The surface this binder covered on its target, a PaREP1 domain containing protein, was mostly helical: a stretch of exposed hydrophobic side chains, an acidic loop just after it, and basic residues on the following helix. The binder was a 66-residue miniprotein that met this surface with two helices. All structures were computed, as was every call on whether a swap strengthened, weakened or maintained binding; nothing was measured.

Target sequence: MFLVLVKSDSRELVKRLGRMVDGLELLEGVFLVWAPRDKVAKAVDAVKRNVIRRWEEEGRGPMFEVAVVELGEAQYKEVRPLAKAVVEKMAEALLEEMERLHEKMRSGDRKVLGWYRDVAARYQRLVDISLALDIEPSIMGRLRDKWKEVSLEAGRLR

Starting binder: SRLTAFSRRMIRFVIRYLADLGGSEESQLRKLKKIMKRRGASEEELEEIEREFYEEMEEFLEEERQ

This is the structural model for those sequences.
């Protein structure tokens, strides 16, 4: 497990790196990452090469600096409270979105399939994060129950 | 069949929350095994995790039918 610390004047590059390593952003530019070391290294190198190309082709470009710090179990335990706070907030926001989606579906709106797919992907992402980090959101049972309701309504509208 | 409490917690989490999200049981077991391998599980431990996963899944499905 790794902390990936990014200093850049490009928010785009920071987000790009975060997506490439499939990380959880704990703080701006600070990612918790559970990918293999070689995948993290390849992602960092790919972004660095992109920055170098911009400088070579345009004579200017963004600043981009990265530190990768490996975490053992003891170090992860100390970081875990921050990760838990982020996961809990994600879970709460997702439950609120499920509730809004469900209400819209019950009103008979048939233009919600894209929204339903987006919420499904977010729920899958939350479950994957929770598993990888060994963090169960306090409201996980409520999320599962609400998702069942949403899924039933989606089946009725199709 | 001497899995840690951690391994059993992870198995039950996958069964409880991933089963309703689509995908096959095989794909969900694959995600679990990938995470356990990264945390240092041996091939022997991964085989035991697979056996326990299917046993717990069968029990879970039986309970849902009741």
């Amino acid at each position: 497990m790794f902390l990936v610390l990014v200093k850049s004047d490009s928010r785009e590059l920071v987000k790009r790196l975060g997506r490439m390593v499939d990380g959880l952003e704990l703080l701006e530019g600070v990612f918790l990452v559970w990918a293999p070391r070689d995948k993290v290294a390849k992602a960092v190198d790919a972004v660095k090469r992109n920055v170098i190309r911009r400088w070579e082709e345009e004579g200017r470009g963004p600043m981009f600096e990265v530190a990768v710090v490996e975490l053992g179990e003891a170090q992860y335990k100390e970081v875990r409270p921050l990760a838990k706070a982020v996961v809990e907030k994600m879970a709460e926001a997702l439950l609120e979105e499920m509730e809004r989606l469900h209400e819209k579906m019950r009103s008979g709106d048939r233009k919600v399939l894209g929204w339903y797919r987006d919420v499904a992907a977010r729920y899958q992402r939350l479950v994957d994060i929770s598993l990888a980090l060994d963090i169960e959101p306090s409201i996980m049972g409520r999320l599962r129950d609400k998702w069942k309701e949403v899924s039933l309504e989606a089946g009725r509208l199709r | 069949s001497r899995l840690t409490a951690f391994s059993r917690r992870m198995i039950r989490f996958v069964i409880r929350y991933l089963a309703d999200l689509g995908g096959s049981e095989e794909s969900q077991l694959r995600k679990l095994k990938k995470i356990m391998k990264r945390r240092g599980a041996s091939e022997e431990e991964l085989e035991e995790i697979e056996r326990e996963f299917y046993e717990e899944m069968e029990e879970f499905l039986e309970e849902e039918r009741q």

In the starting model, the binder's first helix laid M10, F13, V14, L18 and L21 over the patch around target V127 and L131, while its second helix contributed K31, I35, R38 and R39. Each mutant was made from the best design up to that point, which I'll call the parent sequence, and compared with it.

For the first mutant, F6N with K31V, the predicted binding verdict was strongly unfavorable. Binder F6 had rested against target D134, and binder K31 had formed a salt bridge with target D128. Asparagine offers less packing surface and valine has no charge, so either swap could have hurt, but the mutant could not be placed reliably enough to tell.

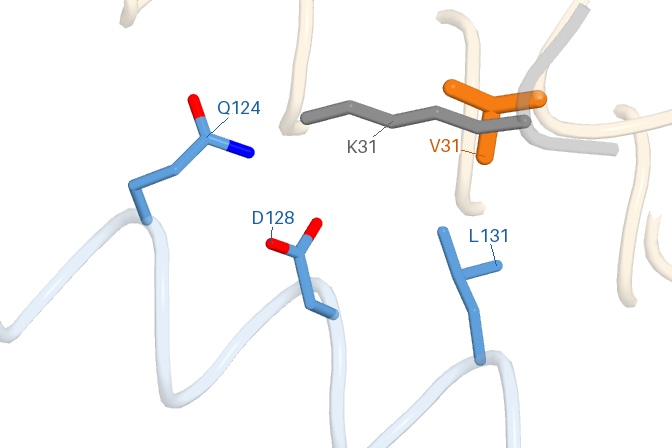
K31V is shown near target Q124, D128 and L131, with the old side chain in gray, the new one in orange and target residues in blue. Each close-up shows one of several predicted models, with close polar atoms joined by dashes; the text goes by what most predictions agree on, which may be fewer bonds.

I35V made the binder stickier toward the target in the prediction. This second-helix position touched target L131 and A132 both before and after the swap. Valine keeps isoleucine's branched, hydrophobic character with one carbon less, so it may have fitted more comfortably, though the contacts alone did not explain the gain. I35V joined the parent sequence.

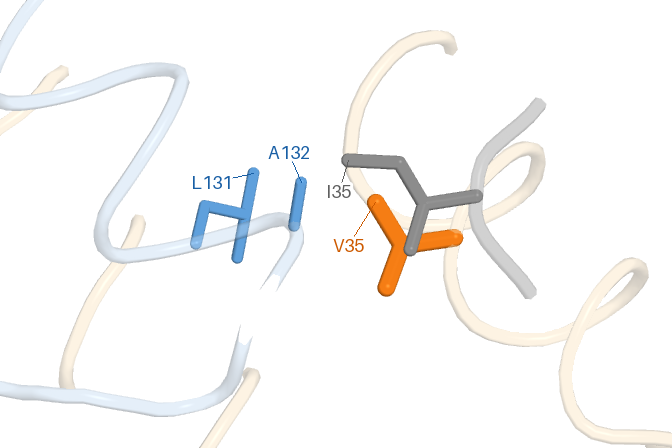
I35V is shown beside target L131 and A132.

Carrying M10W, the modelled complex appeared far less stable than that of the parent sequence. Binder M10 had been lying against target L131 and D134, and with tryptophan there no convincing binding arrangement emerged. A rigid double ring was probably too much for a space that had held a slim, flexible chain.

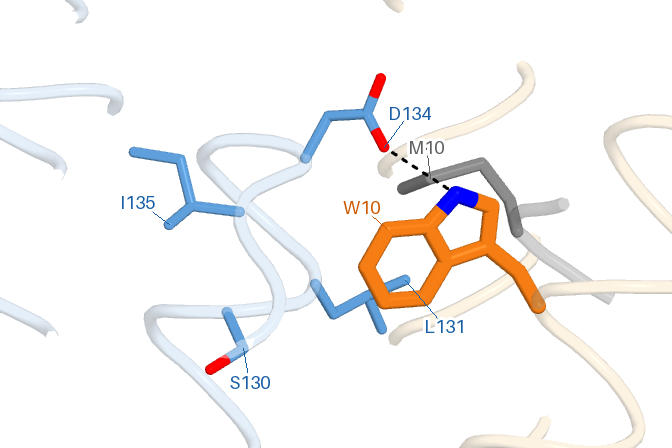
M10W is shown among target S130, L131, D134 and I135.

Looking at V14L, the computed verdict was strongly unfavorable. Valine on the first helix had packed against target L131, whereas the larger leucine only grazed it. Elsewhere, binder Y17 lost its packing with target E136, binder V35 with target A132, and binder R38 with target W34. Losses on both helices suggested that the extra bulk had shifted the whole binder.

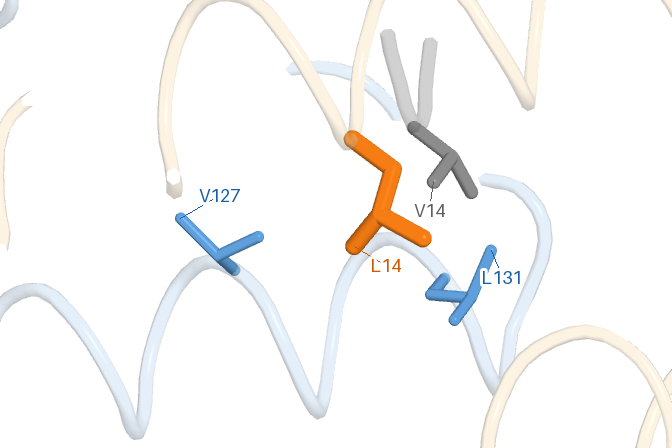
V14L is shown with target V127 and L131.

R39W rendered the binder stickier, according to the model. In the parent sequence, this second-helix arginine had made a salt bridge with target E73 and a hydrogen bond to the backbone of target A132. Tryptophan gave those up and settled against target M1, E73 and Y76. Burying a broad ring was plausibly worth more than polar contacts that must compete with water. R39W was kept alongside I35V.

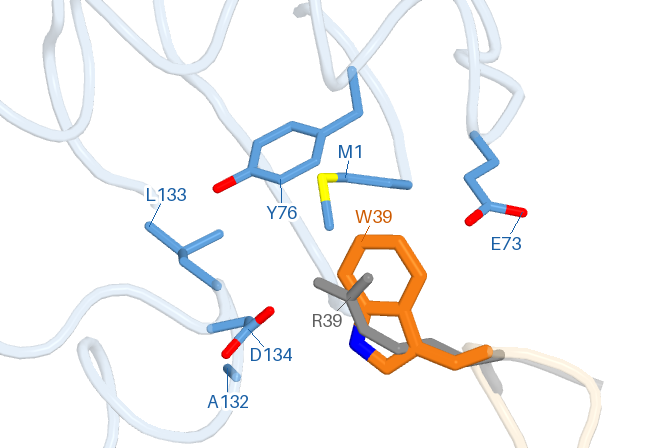
R39W is shown with target M1, E73, Y76 and the stretch from A132 to D134.

With R38N, the predicted complex looked about as stable as before. Asparagine preserved the binder's hydrogen bond to the backbone of target W34, though not arginine's packing against that residue. Meanwhile binder D20 gained a salt bridge with target K148, and binder W39 picked up a hydrogen bond to the target A132 backbone and contact with target L133. The gains and the loss may have cancelled, and the parent sequence stayed as it was.

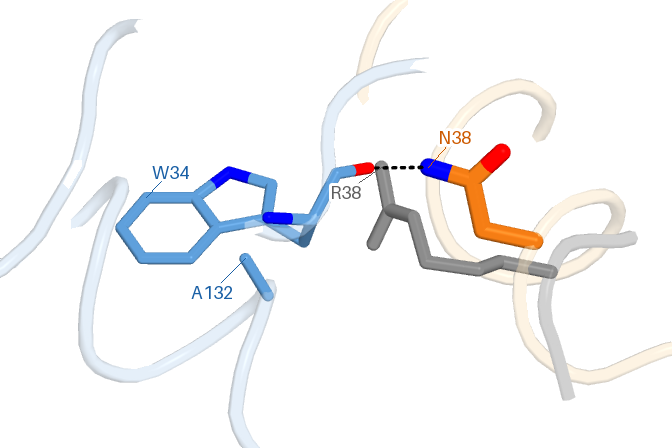
R38N is shown next to target W34 and A132.

For L32F, the verdict on predicted binding was heavily unfavorable. Binder L32, on the second helix, had only brushed target L131, and the mutant had no dependable docked position. So slight a contact hardly explained the result. One possibility was that the ring disturbed how the binder's own helices fitted together.

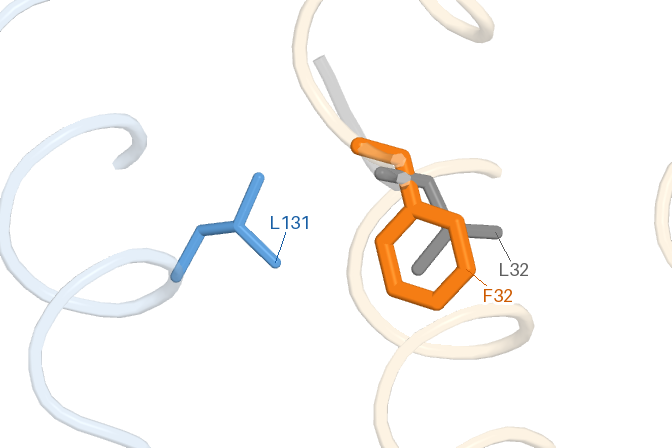
L32F is shown near target L131.

W39Y left the binder less sticky in the calculation. Tyrosine hydrogen-bonded to the backbone of target A132 but lost tryptophan's packing against target M1, E73 and Y76, and binder V35 slipped off target A132. New contacts from binder Y17, L21 and F60 to target V127, W147 and R144, respectively, did not make up the difference. The site seemed to reward the larger ring, and W39 stayed.

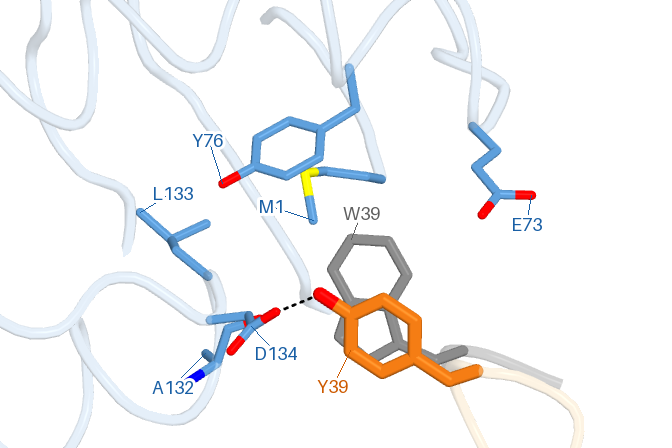
W39Y is shown with target M1, E73, Y76 and A132 through D134.

Carrying Y17E and K31M, the complex was predicted to be far less stable, with no trustworthy pose. Binder Y17 had hydrogen-bonded to target E136 and packed against target E136, M140 and R144. Glutamate removed that ring and would have put a negative charge near E136, while methionine could not replace binder K31's salt bridge with target D128. The blame could not be divided between them.

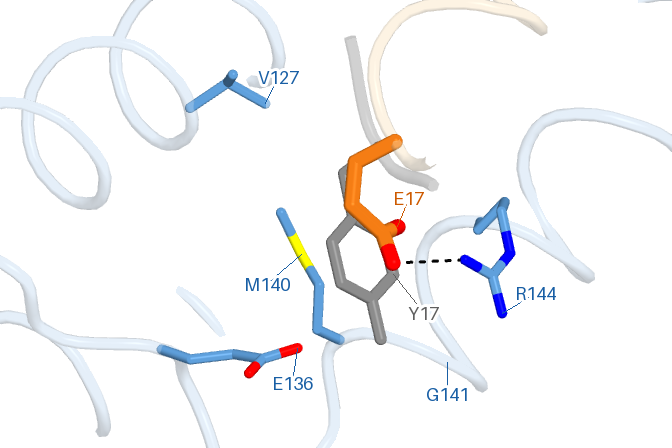
Y17E is shown among target V127, E136, M140, G141 and R144.

Looking at R9Q with V14A, the computed binding verdict was strongly unfavorable. Glutamine lost binder R9's salt bridge to target D134 and found no lasting partner, and alanine scarcely reached target L131. Binder Y17 traded its packing against target E136 for target V127, and binder R16 came to rest on target R144. Both swaps shortened a side chain that had been touching the target, so either could have been responsible.

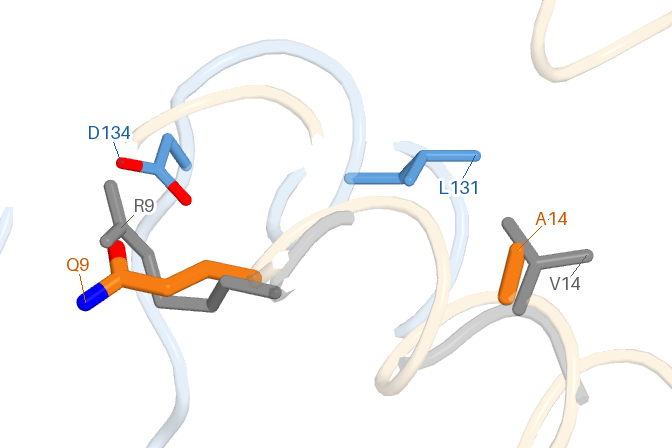
V14A and R9Q are shown with target L131 and D134.

M10I was predicted to make the binder less sticky. Isoleucine kept methionine's contact with target D134 but not with target L131, and binder V35 no longer packed against target A132. The two side chains are similar in size, so the likelier problem was shape, since isoleucine branches right next to the backbone and has less reach.

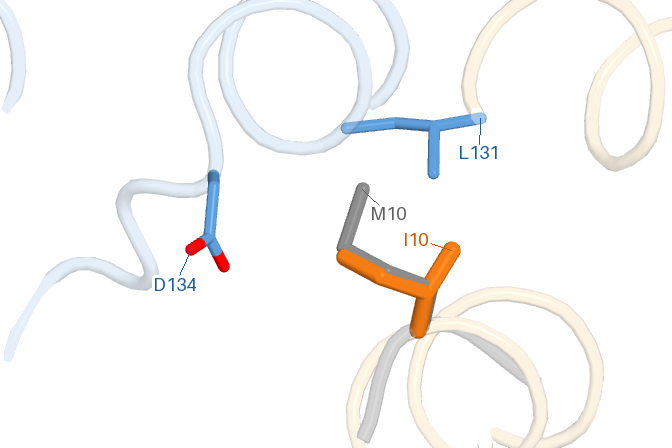
M10I is shown beside target L131 and D134.

With D20Q and K31W, the modelled complex appeared much less stable than that of the parent sequence. Binder D20 had packed against target R144 and paired with its charge, while binder K31 had paired with target D128. The mutant removed both binder charges, added a bulky ring, and could not be docked with confidence. Which swap mattered more remained open.

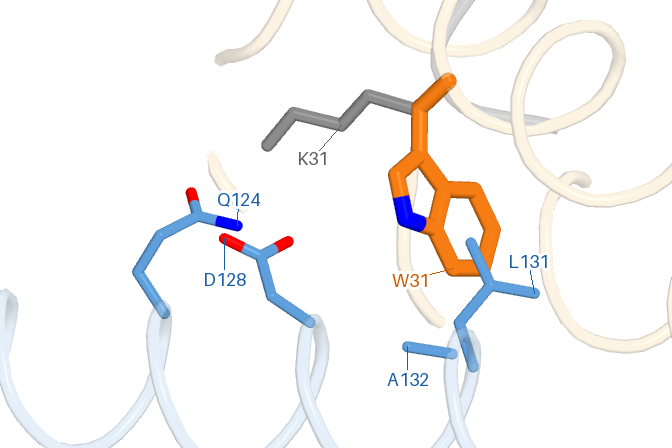
K31W is shown near target Q124, D128, L131 and A132, with the mutant laid onto the earlier design's pose.

For S1N with M10L, the predicted verdict was neutral. The binder's first residue had no steady contact with the target as either serine or asparagine. Leucine at position 10 touched target L131 and D134 just as methionine had, which fitted the idea that this spot needed enough reach for both without tryptophan's bulk. Neither swap was carried forward.

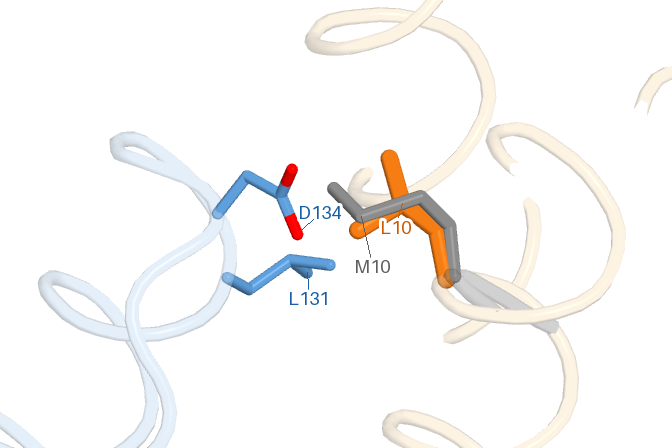
M10L is shown with target L131 and D134.

R9H rendered the binder far less sticky in the model. Arginine's salt bridge to target D134 gave way to glancing contacts with target D134 and E136, and binder Y17 lost its packing against E136. Histidine is shorter and mostly uncharged at neutral pH. As a lone swap, this gave more direct evidence than R9Q had that the acidic loop favored a long, positive side chain.

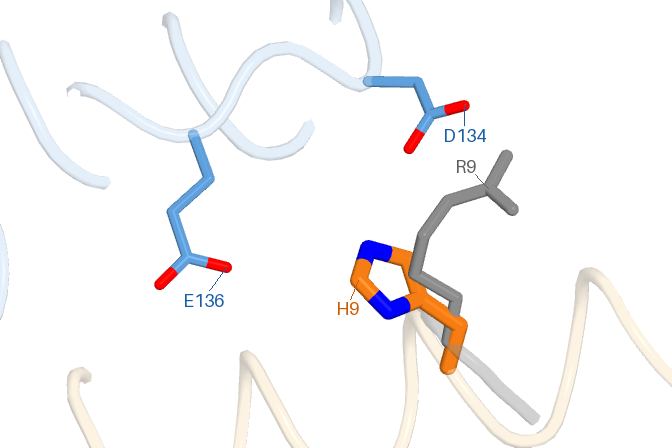
R9H is shown near target D134 and E136.

Carrying L32M, the computed complex appeared less stable. Methionine, like the leucine it replaced, only skimmed target L131, so the contacts offered no explanation. Taken with L32F, it suggested that leucine's particular shape mattered here, perhaps for packing within the binder.

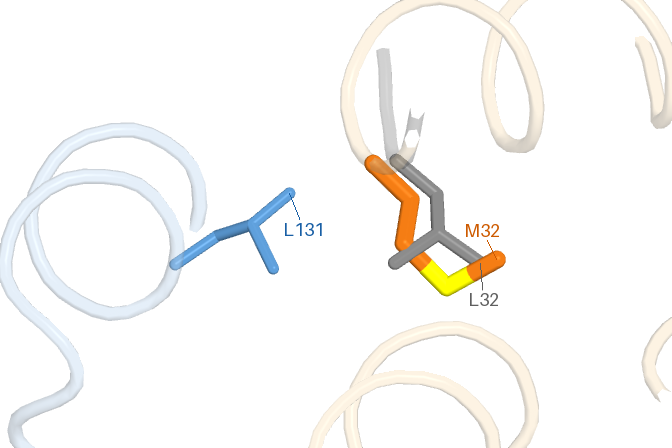
L32M is shown beside target L131.

Looking at F6L with R38N, the predicted binding verdict was favorable. Binder L6 still leaned on target D134, and N38 kept the hydrogen bond to the target W34 backbone without arginine's packing. Elsewhere, binder R2 gained a salt bridge with target E73, binder F13 reached target M140, and binder W39 hydrogen-bonded to the target A132 backbone. R38N alone had been neutral on the same parent sequence, which pointed to F6L, either by itself or in combination. Both swaps were kept.

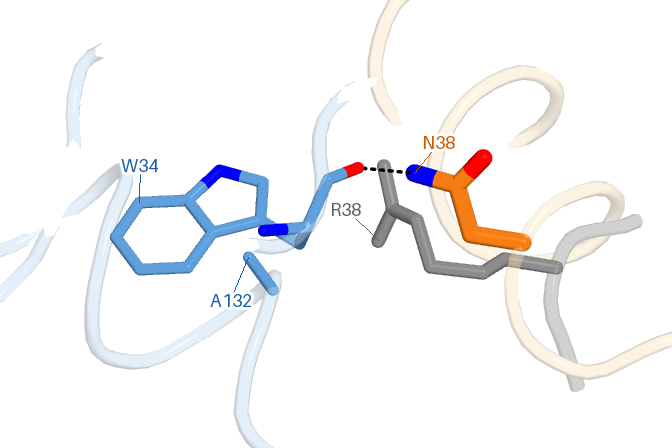
R38N is shown with target W34 and A132.

V14L, made this time on the updated parent sequence, was predicted to leave the binder far less sticky. Binder V14 had still been seated against target L131, and with leucine no reliable pose was found. This agreed with the earlier V14L mutant and strengthened the inference that the position had little room to spare.

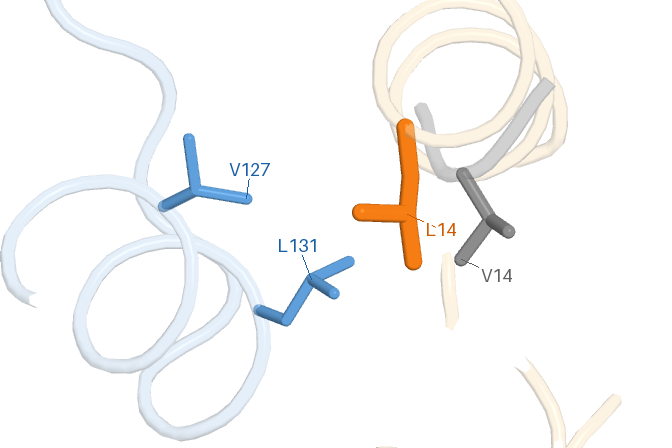
V14L is shown next to target V127 and L131.

With I11R, the modelled complex appeared far less stable, and the binder's placement became uncertain. Binder I11 had made no persistent contact with the target, so no lost contact accounted for this. Putting a charge among the first helix's hydrophobic residues may have upset the binder's own fold.

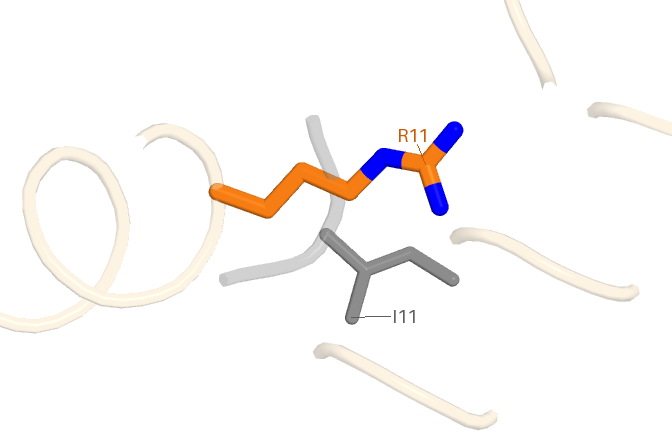
I11R is shown on the binder, with no target residue close enough to be drawn.

The best design overall carried F6L, I35V, R38N and R39W. Its predicted binding was far better than that of the starting design, and its interface was modelled with confidence.

Final binder: SRLTALSRRMIRFVIRYLADLGGSEESQLRKLKKVMKNWGASEEELEEIEREFYEEMEEFLEEERQ

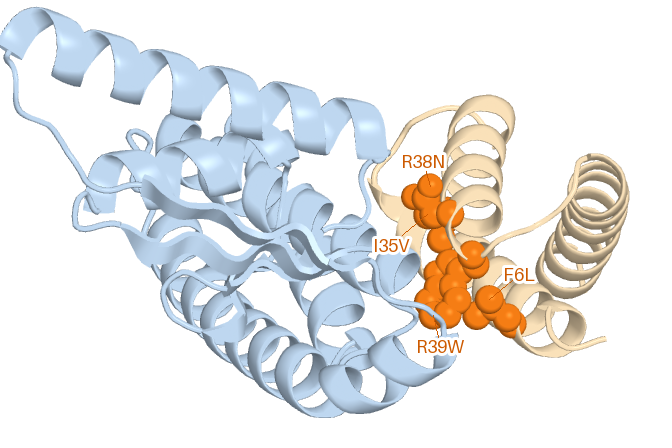
The whole final complex is shown with the target in pale blue, the binder in pale orange and the side chains that differ from the start as orange spheres.

What the predictions favored against this target was a closely fitted hydrophobic center over target V127 and L131. On the binder, that meant methionine or leucine at 10 and valine at 14 and 35, together with F13, L18 and L21, which were never varied. Toward the edges, they favored tryptophan at 39 near target Y76 and, as a pair, leucine at 6 with asparagine at 38.

Around that center, the best-supported polar preference was binder R9 opposite target D134. The favored designs also kept binder Y17 against target E136, binder D20 against target R144 and binder K31 against target D128, although those positions were only changed in double mutants.

The predictions argued against tryptophan or isoleucine at binder position 10, leucine and possibly alanine at 14, a smaller ring at 39, and removing the charges that paired with the target. They also favored leaving binder I11 and L32 alone, even though those residues had little or no contact with it.